# Designing a minibinder for a Bacteroidaceae DUF4625 protein

The target is a DUF4625 domain-containing protein from Bacteroidaceae.

Target sequence: MKNYILAIAVLLSGMATSCNKDAEGAVYAESEMAFSFVNSKQVMETGTENTGIVKVPVYRSSRNGEAKVQVVLDEKAVAENVLKLQTPEVTFKDGEPAAYVELNFSLANRSEKKKYVAVLTFKEGTHLSPSAKASTEITIQQK

Starting binder: QNPYFLFFDLDKGAKVGDKIYSVEYDEKKKKITVYDVDPKDSVDVQHVVGEYIMENGIDLEVVMYLNN

Folding the sequences together gives this model.
């Protein structure tokens, strides 16, 4: 409950106190939930491990109630079929300002030193925070 | 799952169970790197690093090297 809870509260305050409140002169209703990725980039380098999970954190603008957001994997990554989005819907439980989407990777026992890049974006039409990271880049590379 | 065994501190590293993984924070490049991660701990290490990043509200690149 220590740094964990403080971190979540700080992130909520940061998103809730952004300049978007000042610019509009009024607080938009929380029915206009806004989202952002947390990281612009993540890299995992594997050795002999051919499968695994990458956790990708996502923010929402409010912790009130349950919320859901859809993410989309870029077409090139889908075609490569190395990094996979098993559940494209990110669910935030009541009280959670952040949640994770998981990518699975499978390298099919390749011995090549190869880099596999996927870009996650929010589904078209998703409301984004004013300074939101609308996308994030995920890289799996082999030694 | 057990928060008592999960801990992140830039000075002390990322603790997962009985292991403490060394972390490198490059403030200029806004990058956290975690070295020599046992694949079985990968998910937990990603979690504690993610919690640290969310706690600090900073855009960071995260790099993790598995040790297999």

None of these binders has been made or assayed, so all structures and outcomes are computed predictions.

## The helix and the pairing strand

Step 1 makes the replacements Val43→Glu, Ile58→Val and Tyr65→Arg in the starting binder, our initial reference. (Residues are the binder's unless labelled as the target's.) Val43, on the helix, touches target Ile53. Tyr65, on the strand that pairs with the target, touches target Glu45, while loop residue Ile58 has no lasting contact.

Together, the replacements are predicted to make the binder bind far better, and this variant becomes the reference. Glu43 forms a salt bridge with target Lys55 and touches target Tyr100, Arg65 forms one with target Glu45, and Val58 stays unengaged. Charge pairing probably helps, although no replacement is isolated.

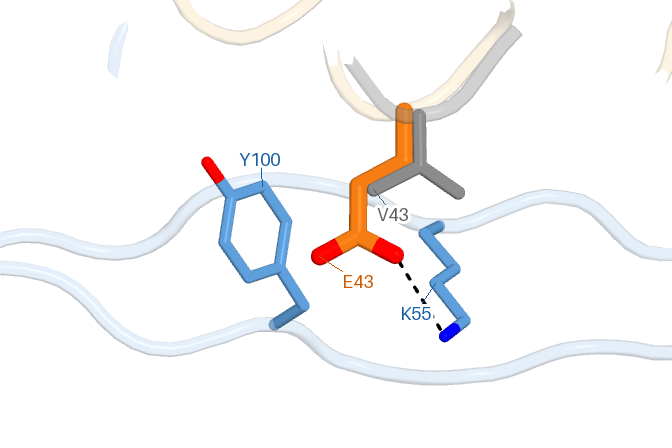
Val43→Glu beside target Lys55 and Tyr100, with the old side chain overlaid in gray, the new one orange and target residues blue. Only one of the repeated predictions is pictured each time, with dashes for its possible hydrogen bonds; some don't hold up in repeat predictions, and the text doesn't count them.

Step 2 makes Leu66→Val on the strand, where leucine lies against target Met44, Glu45 and Thr46. If this goes ahead, the reference is expected to remain much the better binder. Of those side-chain contacts, valine keeps only target Met44. The binder also shifts, losing the Glu43 salt bridge. Valine may be too short to span target Met44 and Thr46.

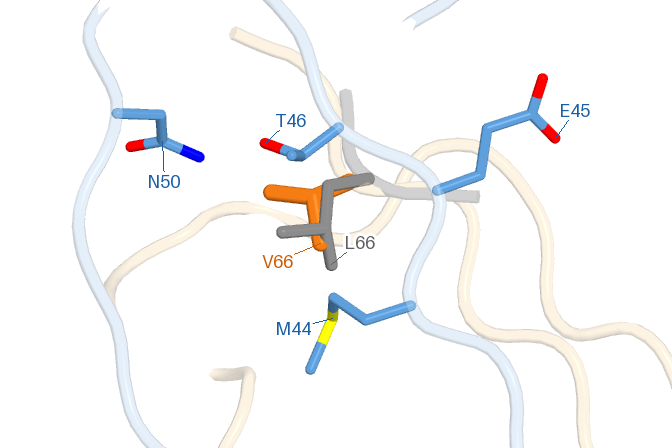
Leu66→Val beside target Met44, Glu45 and Thr46.

Step 3 combines Val62→Leu, Val63→Trp and Asn68→Leu. Val62 pairs backbone to backbone with target Lys41 and Val43, Val63 touches target Val43 and Glu45, and Asn68 hydrogen-bonds to target Thr46, Gly47 and Thr48. Against the reference, the variant's predicted binding is far weaker. No reliable placement emerges, perhaps because larger side chains crowd the paired strands.

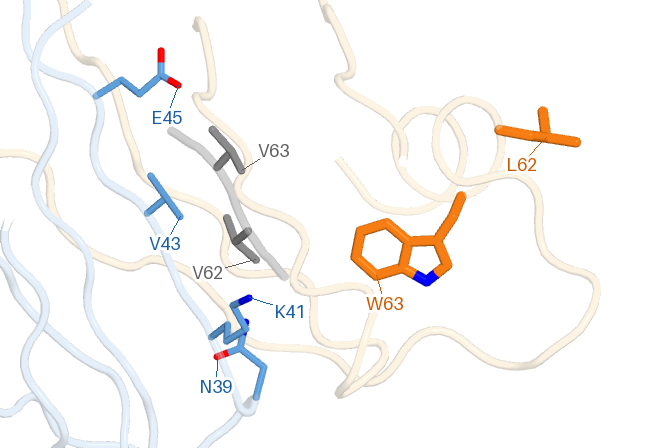
Val62→Leu and Val63→Trp, overlaid on the reference pose near target Lys41, Val43 and Glu45.

Step 4 pairs Met54→Leu with Val62→Thr. Met54 rests on target Val38 and Tyr59, while Val62 supports strand pairing. Once both are made, the modelled grip is much looser than the reference's. The complex is too uncertain to show which replacement is responsible.

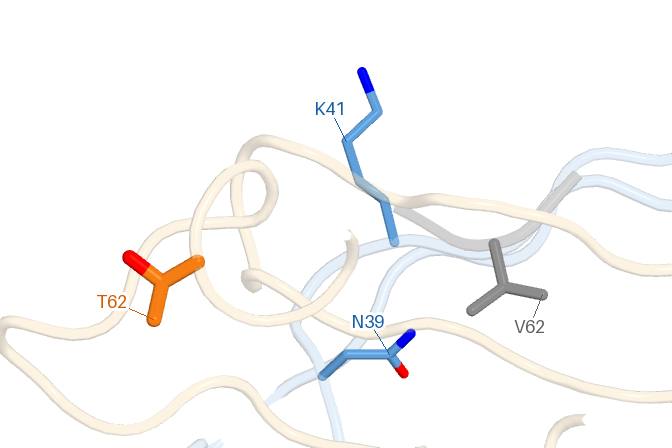
Val62→Thr, overlaid on the reference pose near target Asn39 and Lys41.

Step 5 makes Ile53→Val and Met54→Ile, where the helix covers target Val38, Asn39 and Tyr59. The pair is predicted to make binding far worse, and no dependable complex results. Methionine's flexible reach may suit this patch better than a branched side chain.

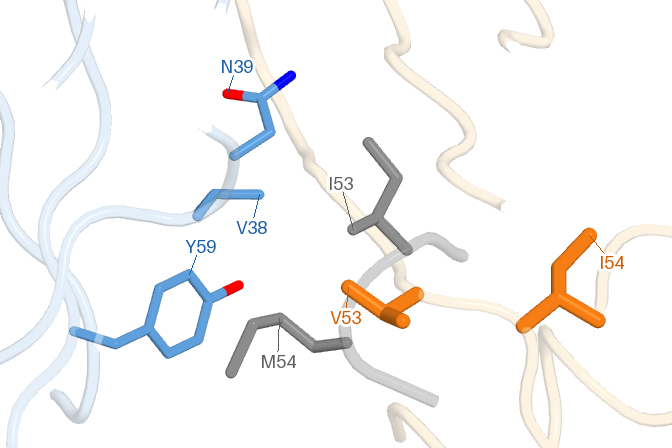
Met54→Ile and Ile53→Val, overlaid on the reference pose near target Val38, Asn39 and Tyr59.

## Polar contacts and their neighbours

Step 6 makes Gln46→Ala. This helix glutamine hydrogen-bonds to target Gln42 and touches target Pro57. With alanine there, the reference is expected to be the better binder by far. Ala46 only grazes target Lys55, Pro57 and Tyr100, suggesting that the site needs glutamine's reach and hydrogen-bonding amide.

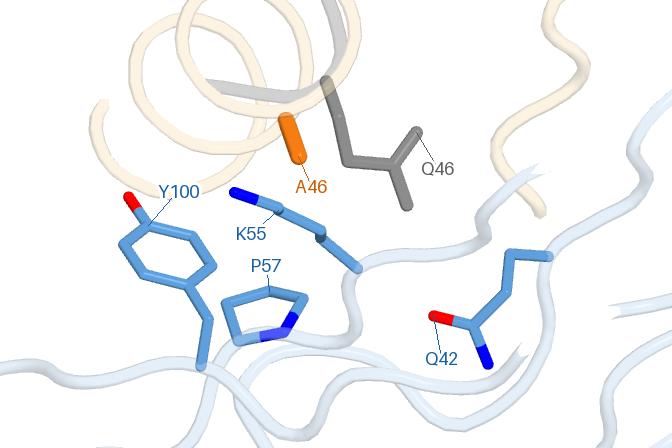
Gln46→Ala beside target Gln42, Lys55, Pro57 and Tyr100.

Step 7 combines Val62→Leu, Val63→Trp and Leu66→Asn, at positions lining the target strand from Lys41 to Thr46. Compared with the reference, computed binding is much weaker, with no trustworthy placement. The replacements shared with step 3 are plausible causes, but neither is tested alone.

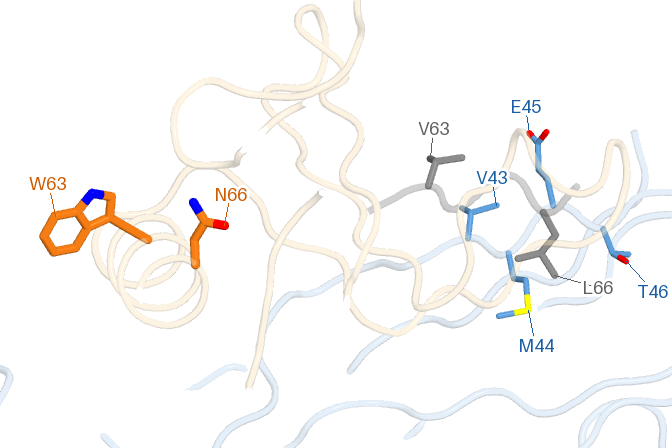
Leu66→Asn and Val63→Trp, overlaid on the reference pose along target Val43 to Thr46.

Step 8 makes Glu61→Ala, where glutamate lies against target Lys41. Once it is made, the binder is predicted to hold far more loosely than the reference. Its position becomes uncertain, so the reason is tentative: a long acidic side chain beside lysine may steady this end of the strand.

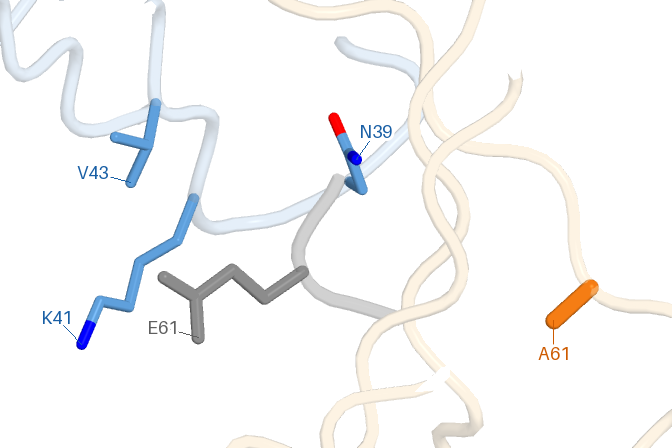
Glu61→Ala, overlaid on the reference pose near target Asn39, Lys41 and Val43.

Step 9 combines Gln46→Phe, Met54→Tyr and Asn68→Gln. Gln46 bonds to target Gln42, Met54 touches target Val38 and Tyr59, and Asn68 bonds around target Gly47. The set makes predicted binding far worse and leaves no credible complex. The aromatic rings may be too bulky beneath the helix.

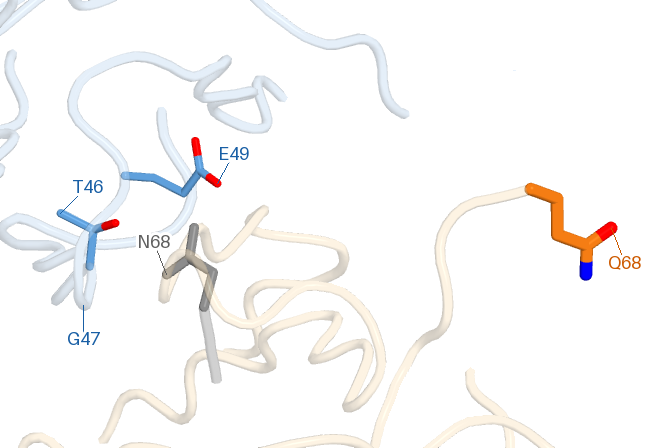
Asn68→Gln, overlaid on the reference pose near target Thr46, Gly47 and Glu49.

## The centre and rim of the interface

Step 10 pairs Gly50→Ser with Met64→Ile. Gly50 only brushes target Val38 and Tyr59, and Met64 makes backbone bonds with target Val43 and Glu45. With both in place, the reference is predicted to be outperformed, and the variant takes over that role.

Ser50 meets target Pro57 and Tyr100, while Ile64 keeps the backbone bonds and adds contact with target Met44. The binder shifts, and Glu43 loses its salt bridge and approaches the like-charged target Glu102. Fuller packing may outweigh that cost, though the credit cannot be divided.

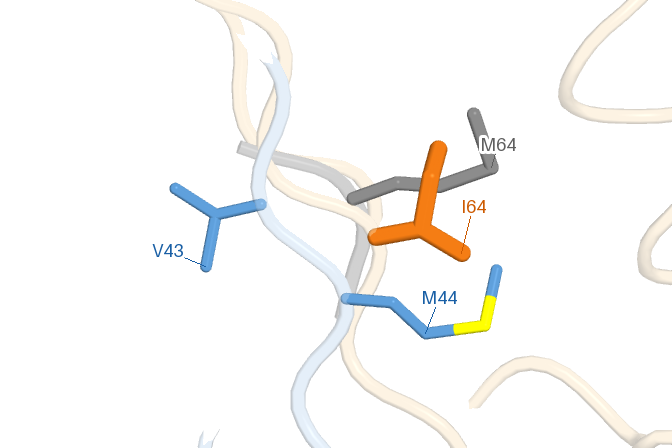
Met64→Ile beside target Val43 and Met44.

Step 11 makes Glu43→Asp and Ile53→Val. Glu43 touches target Ile53 and Lys55, and the binder's own Ile53 skims target Val38 and Tyr59. Variant and reference are predicted to bind about equally, so the reference stays. Asp43 keeps target Lys55 but leaves target Ile53 and Glu102, while Val53 settles against target Val38. Small gains and losses may cancel.

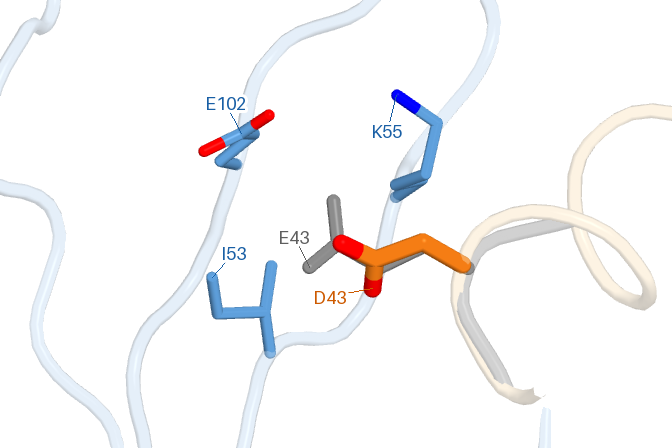
Glu43→Asp beside target Ile53, Lys55 and Glu102.

Step 12 pairs Leu60→Gln with Leu66→Ser. Leu60 grazes target Asn39 and Lys41, and Leu66 spans target Met44 and Thr46. Once they are replaced, the modelled grip is looser than the reference's. Gln60 remains peripheral. Ser66 gains a hydrogen bond to target Glu49 but loses target Met44, a nonpolar contact that probably matters more.

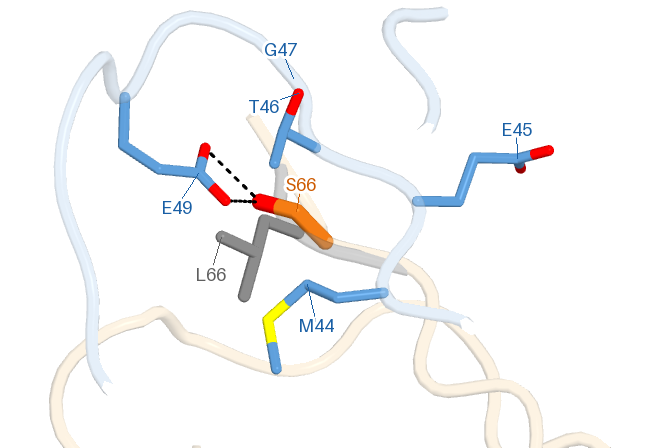
Leu66→Ser beside target Met44, Thr46 and Glu49.

Step 13 combines Leu6→Gln, Glu61→Phe and Ile64→Thr. Leu6 has no lasting target contact, Glu61 touches target Lys41 and Val43, and Ile64 touches target Met44. These replacements make computed binding far worse. The new side chains keep the same partners, but the binder shifts and Val62 loses its backbone bond to target Lys41. Frayed strand pairing may contribute.

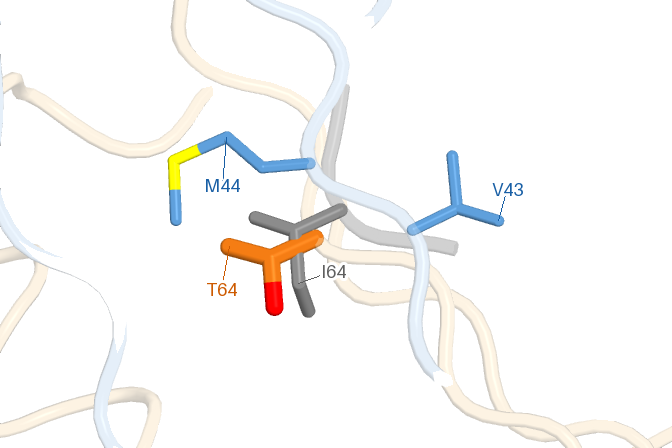
Ile64→Thr beside target Val43 and Met44.

Step 14 makes Ile53→Met, where isoleucine scarcely reaches target Val38 and Tyr59. If this goes ahead, the reference is expected to be surpassed, so the variant becomes the new reference. Met53 lies against target Val38 and Asn39, and its longer, unbranched chain probably closes a gap.

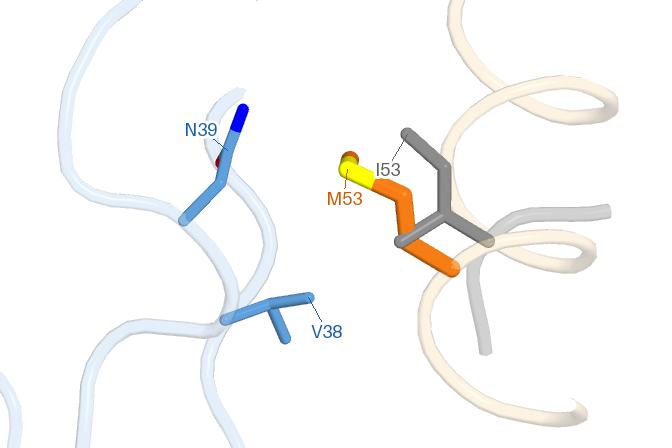
Ile53→Met beside target Val38 and Asn39.

## The strand ends and the helix face

Step 15 makes Leu66→Tyr, where leucine covers target Met44 and Thr46. Variant and reference show about the same predicted binding, and leucine is retained. Tyr66 keeps both contacts and adds target Glu49 and Phe105. Spanning the original pair appears sufficient.

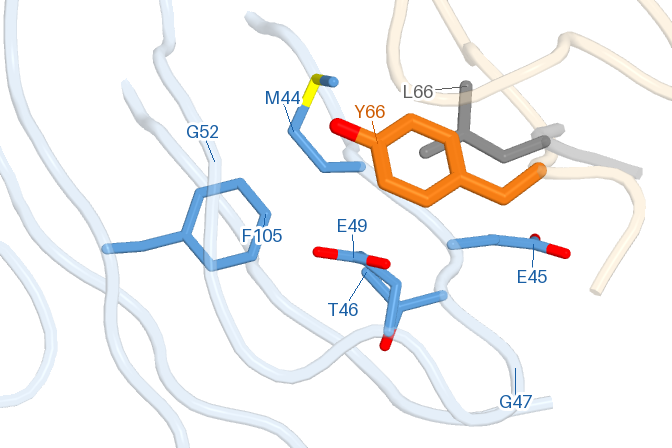
Leu66→Tyr beside target Met44, Thr46, Glu49 and Phe105.

Step 16 combines Leu60→Ile, Glu61→Pro and Val62→Leu. Leu60's backbone bonds to target Asn39, Glu61 touches target Lys41, and Val62 pairs with target Lys41 and Val43. Once these are made, the expected grip is far looser than the reference's. The binder shifts, losing the bonds to target Asn39 and Lys41 along with Met53's contacts. Proline, poorly suited to strands, is one plausible cause.

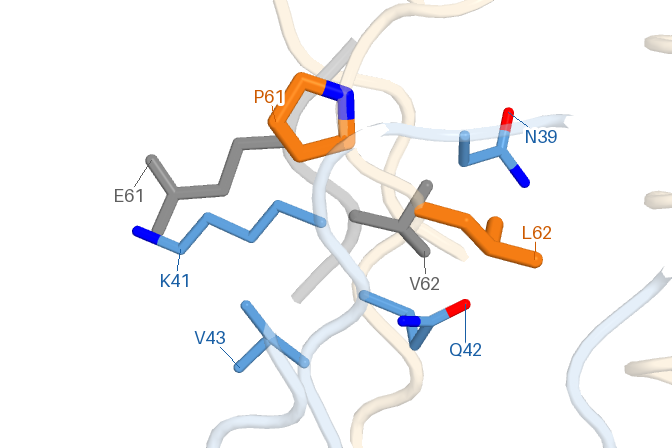
Val62→Leu and Glu61→Pro beside target Asn39, Lys41 and Val43.

Step 17 combines Phe7→Tyr, Gln46→Tyr and Glu61→Ile. Phe7 lacks a steady target contact, Gln46 now bonds to the backbone of target Ile53 and Lys55, and Glu61 touches target Lys41. The set is predicted to make binding far worse. Tyr46 touches target Gln42, Met44 and Val54 without those bonds, Ile61 meets target Lys41 without a complementary charge, and Tyr7 stays unengaged. Either polar loss could matter.

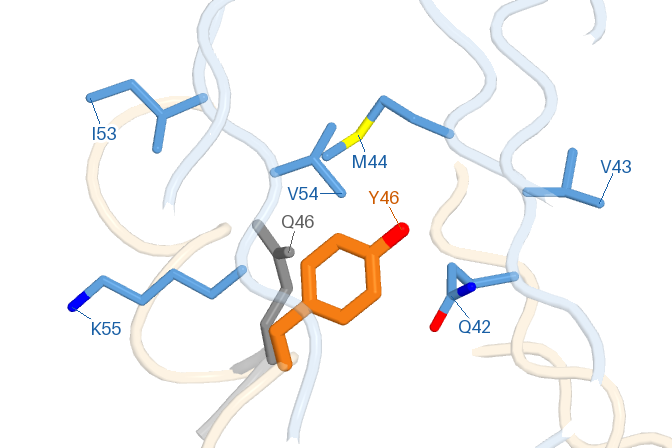
Gln46→Tyr beside target Gln42, Met44 and Ile53 to Lys55.

Step 18 pairs Gln46→Phe with Glu51→Leu. Besides its hydrogen bonds, Gln46 touches target Met44 and Val54, while Glu51 brushes target Tyr100. With both replaced, the reference remains much the better binder in the prediction. The binder shifts, Phe46 meets only target Gln42, Leu51 meets target Leu6, and His47 leaves target Tyr100. Losing glutamine's amide is again a likely factor.

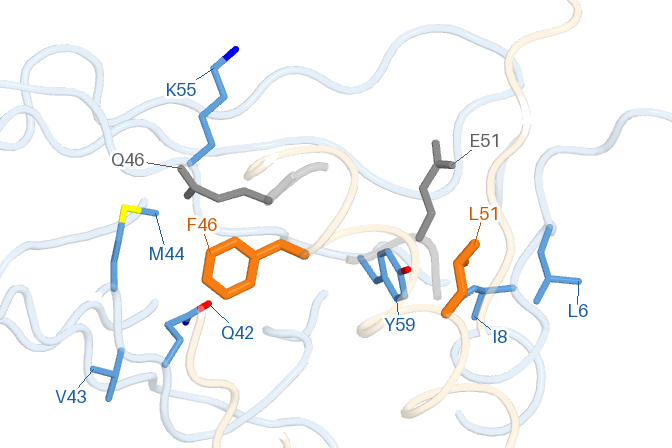
Gln46→Phe and Glu51→Leu beside target Leu6, Gln42 and Met44.

## The assembled interface

The best design carries Val43→Glu, Gly50→Ser, Ile53→Met, Ile58→Val, Met64→Ile and Tyr65→Arg, and is predicted to bind far better than the start.

Final binder: QNPYFLFFDLDKGAKVGDKIYSVEYDEKKKKITVYDVDPKDSEDVQHVVSEYMMENGVDLEVVIRLNN

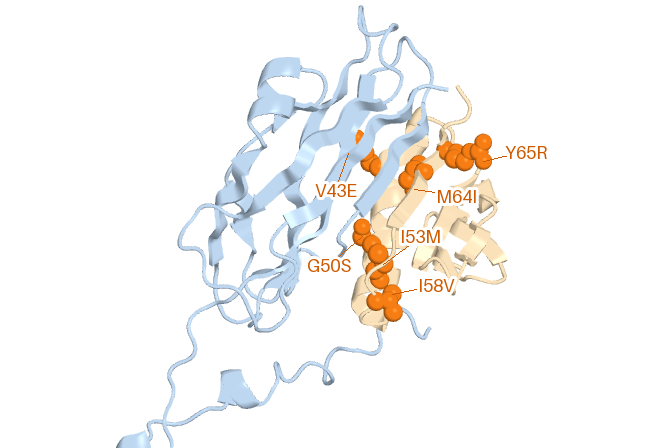
The final complex, with the target pale blue, the binder pale orange and the changed side chains as orange spheres.

The predictions favor a binder strand whose backbone at positions 62, 64 and 66 pairs with target Lys41, Val43 and Glu45. They favor glutamate at 61 and a side chain at 66, leucine or tyrosine, that spans target Met44 and Thr46. Ile64 against target Met44 and Arg65 opposite target Glu45 also fit, although both arrive with other replacements.

On the helix, the predictions favor hydrogen-bonding glutamine at 46 and flexible methionines at 53 and, less certainly, 54 over target Val38. An acid at 43 near target Lys55 and serine at 50 near target Pro57 belong to favorable combinations.

They disfavor alanine at 46 or 61 and valine at 66. Judging only from combined replacements, they also argue against aromatics at 46, branched residues at 54, proline at 61, small polar residues at 66 and extra bulk at 62 and 63.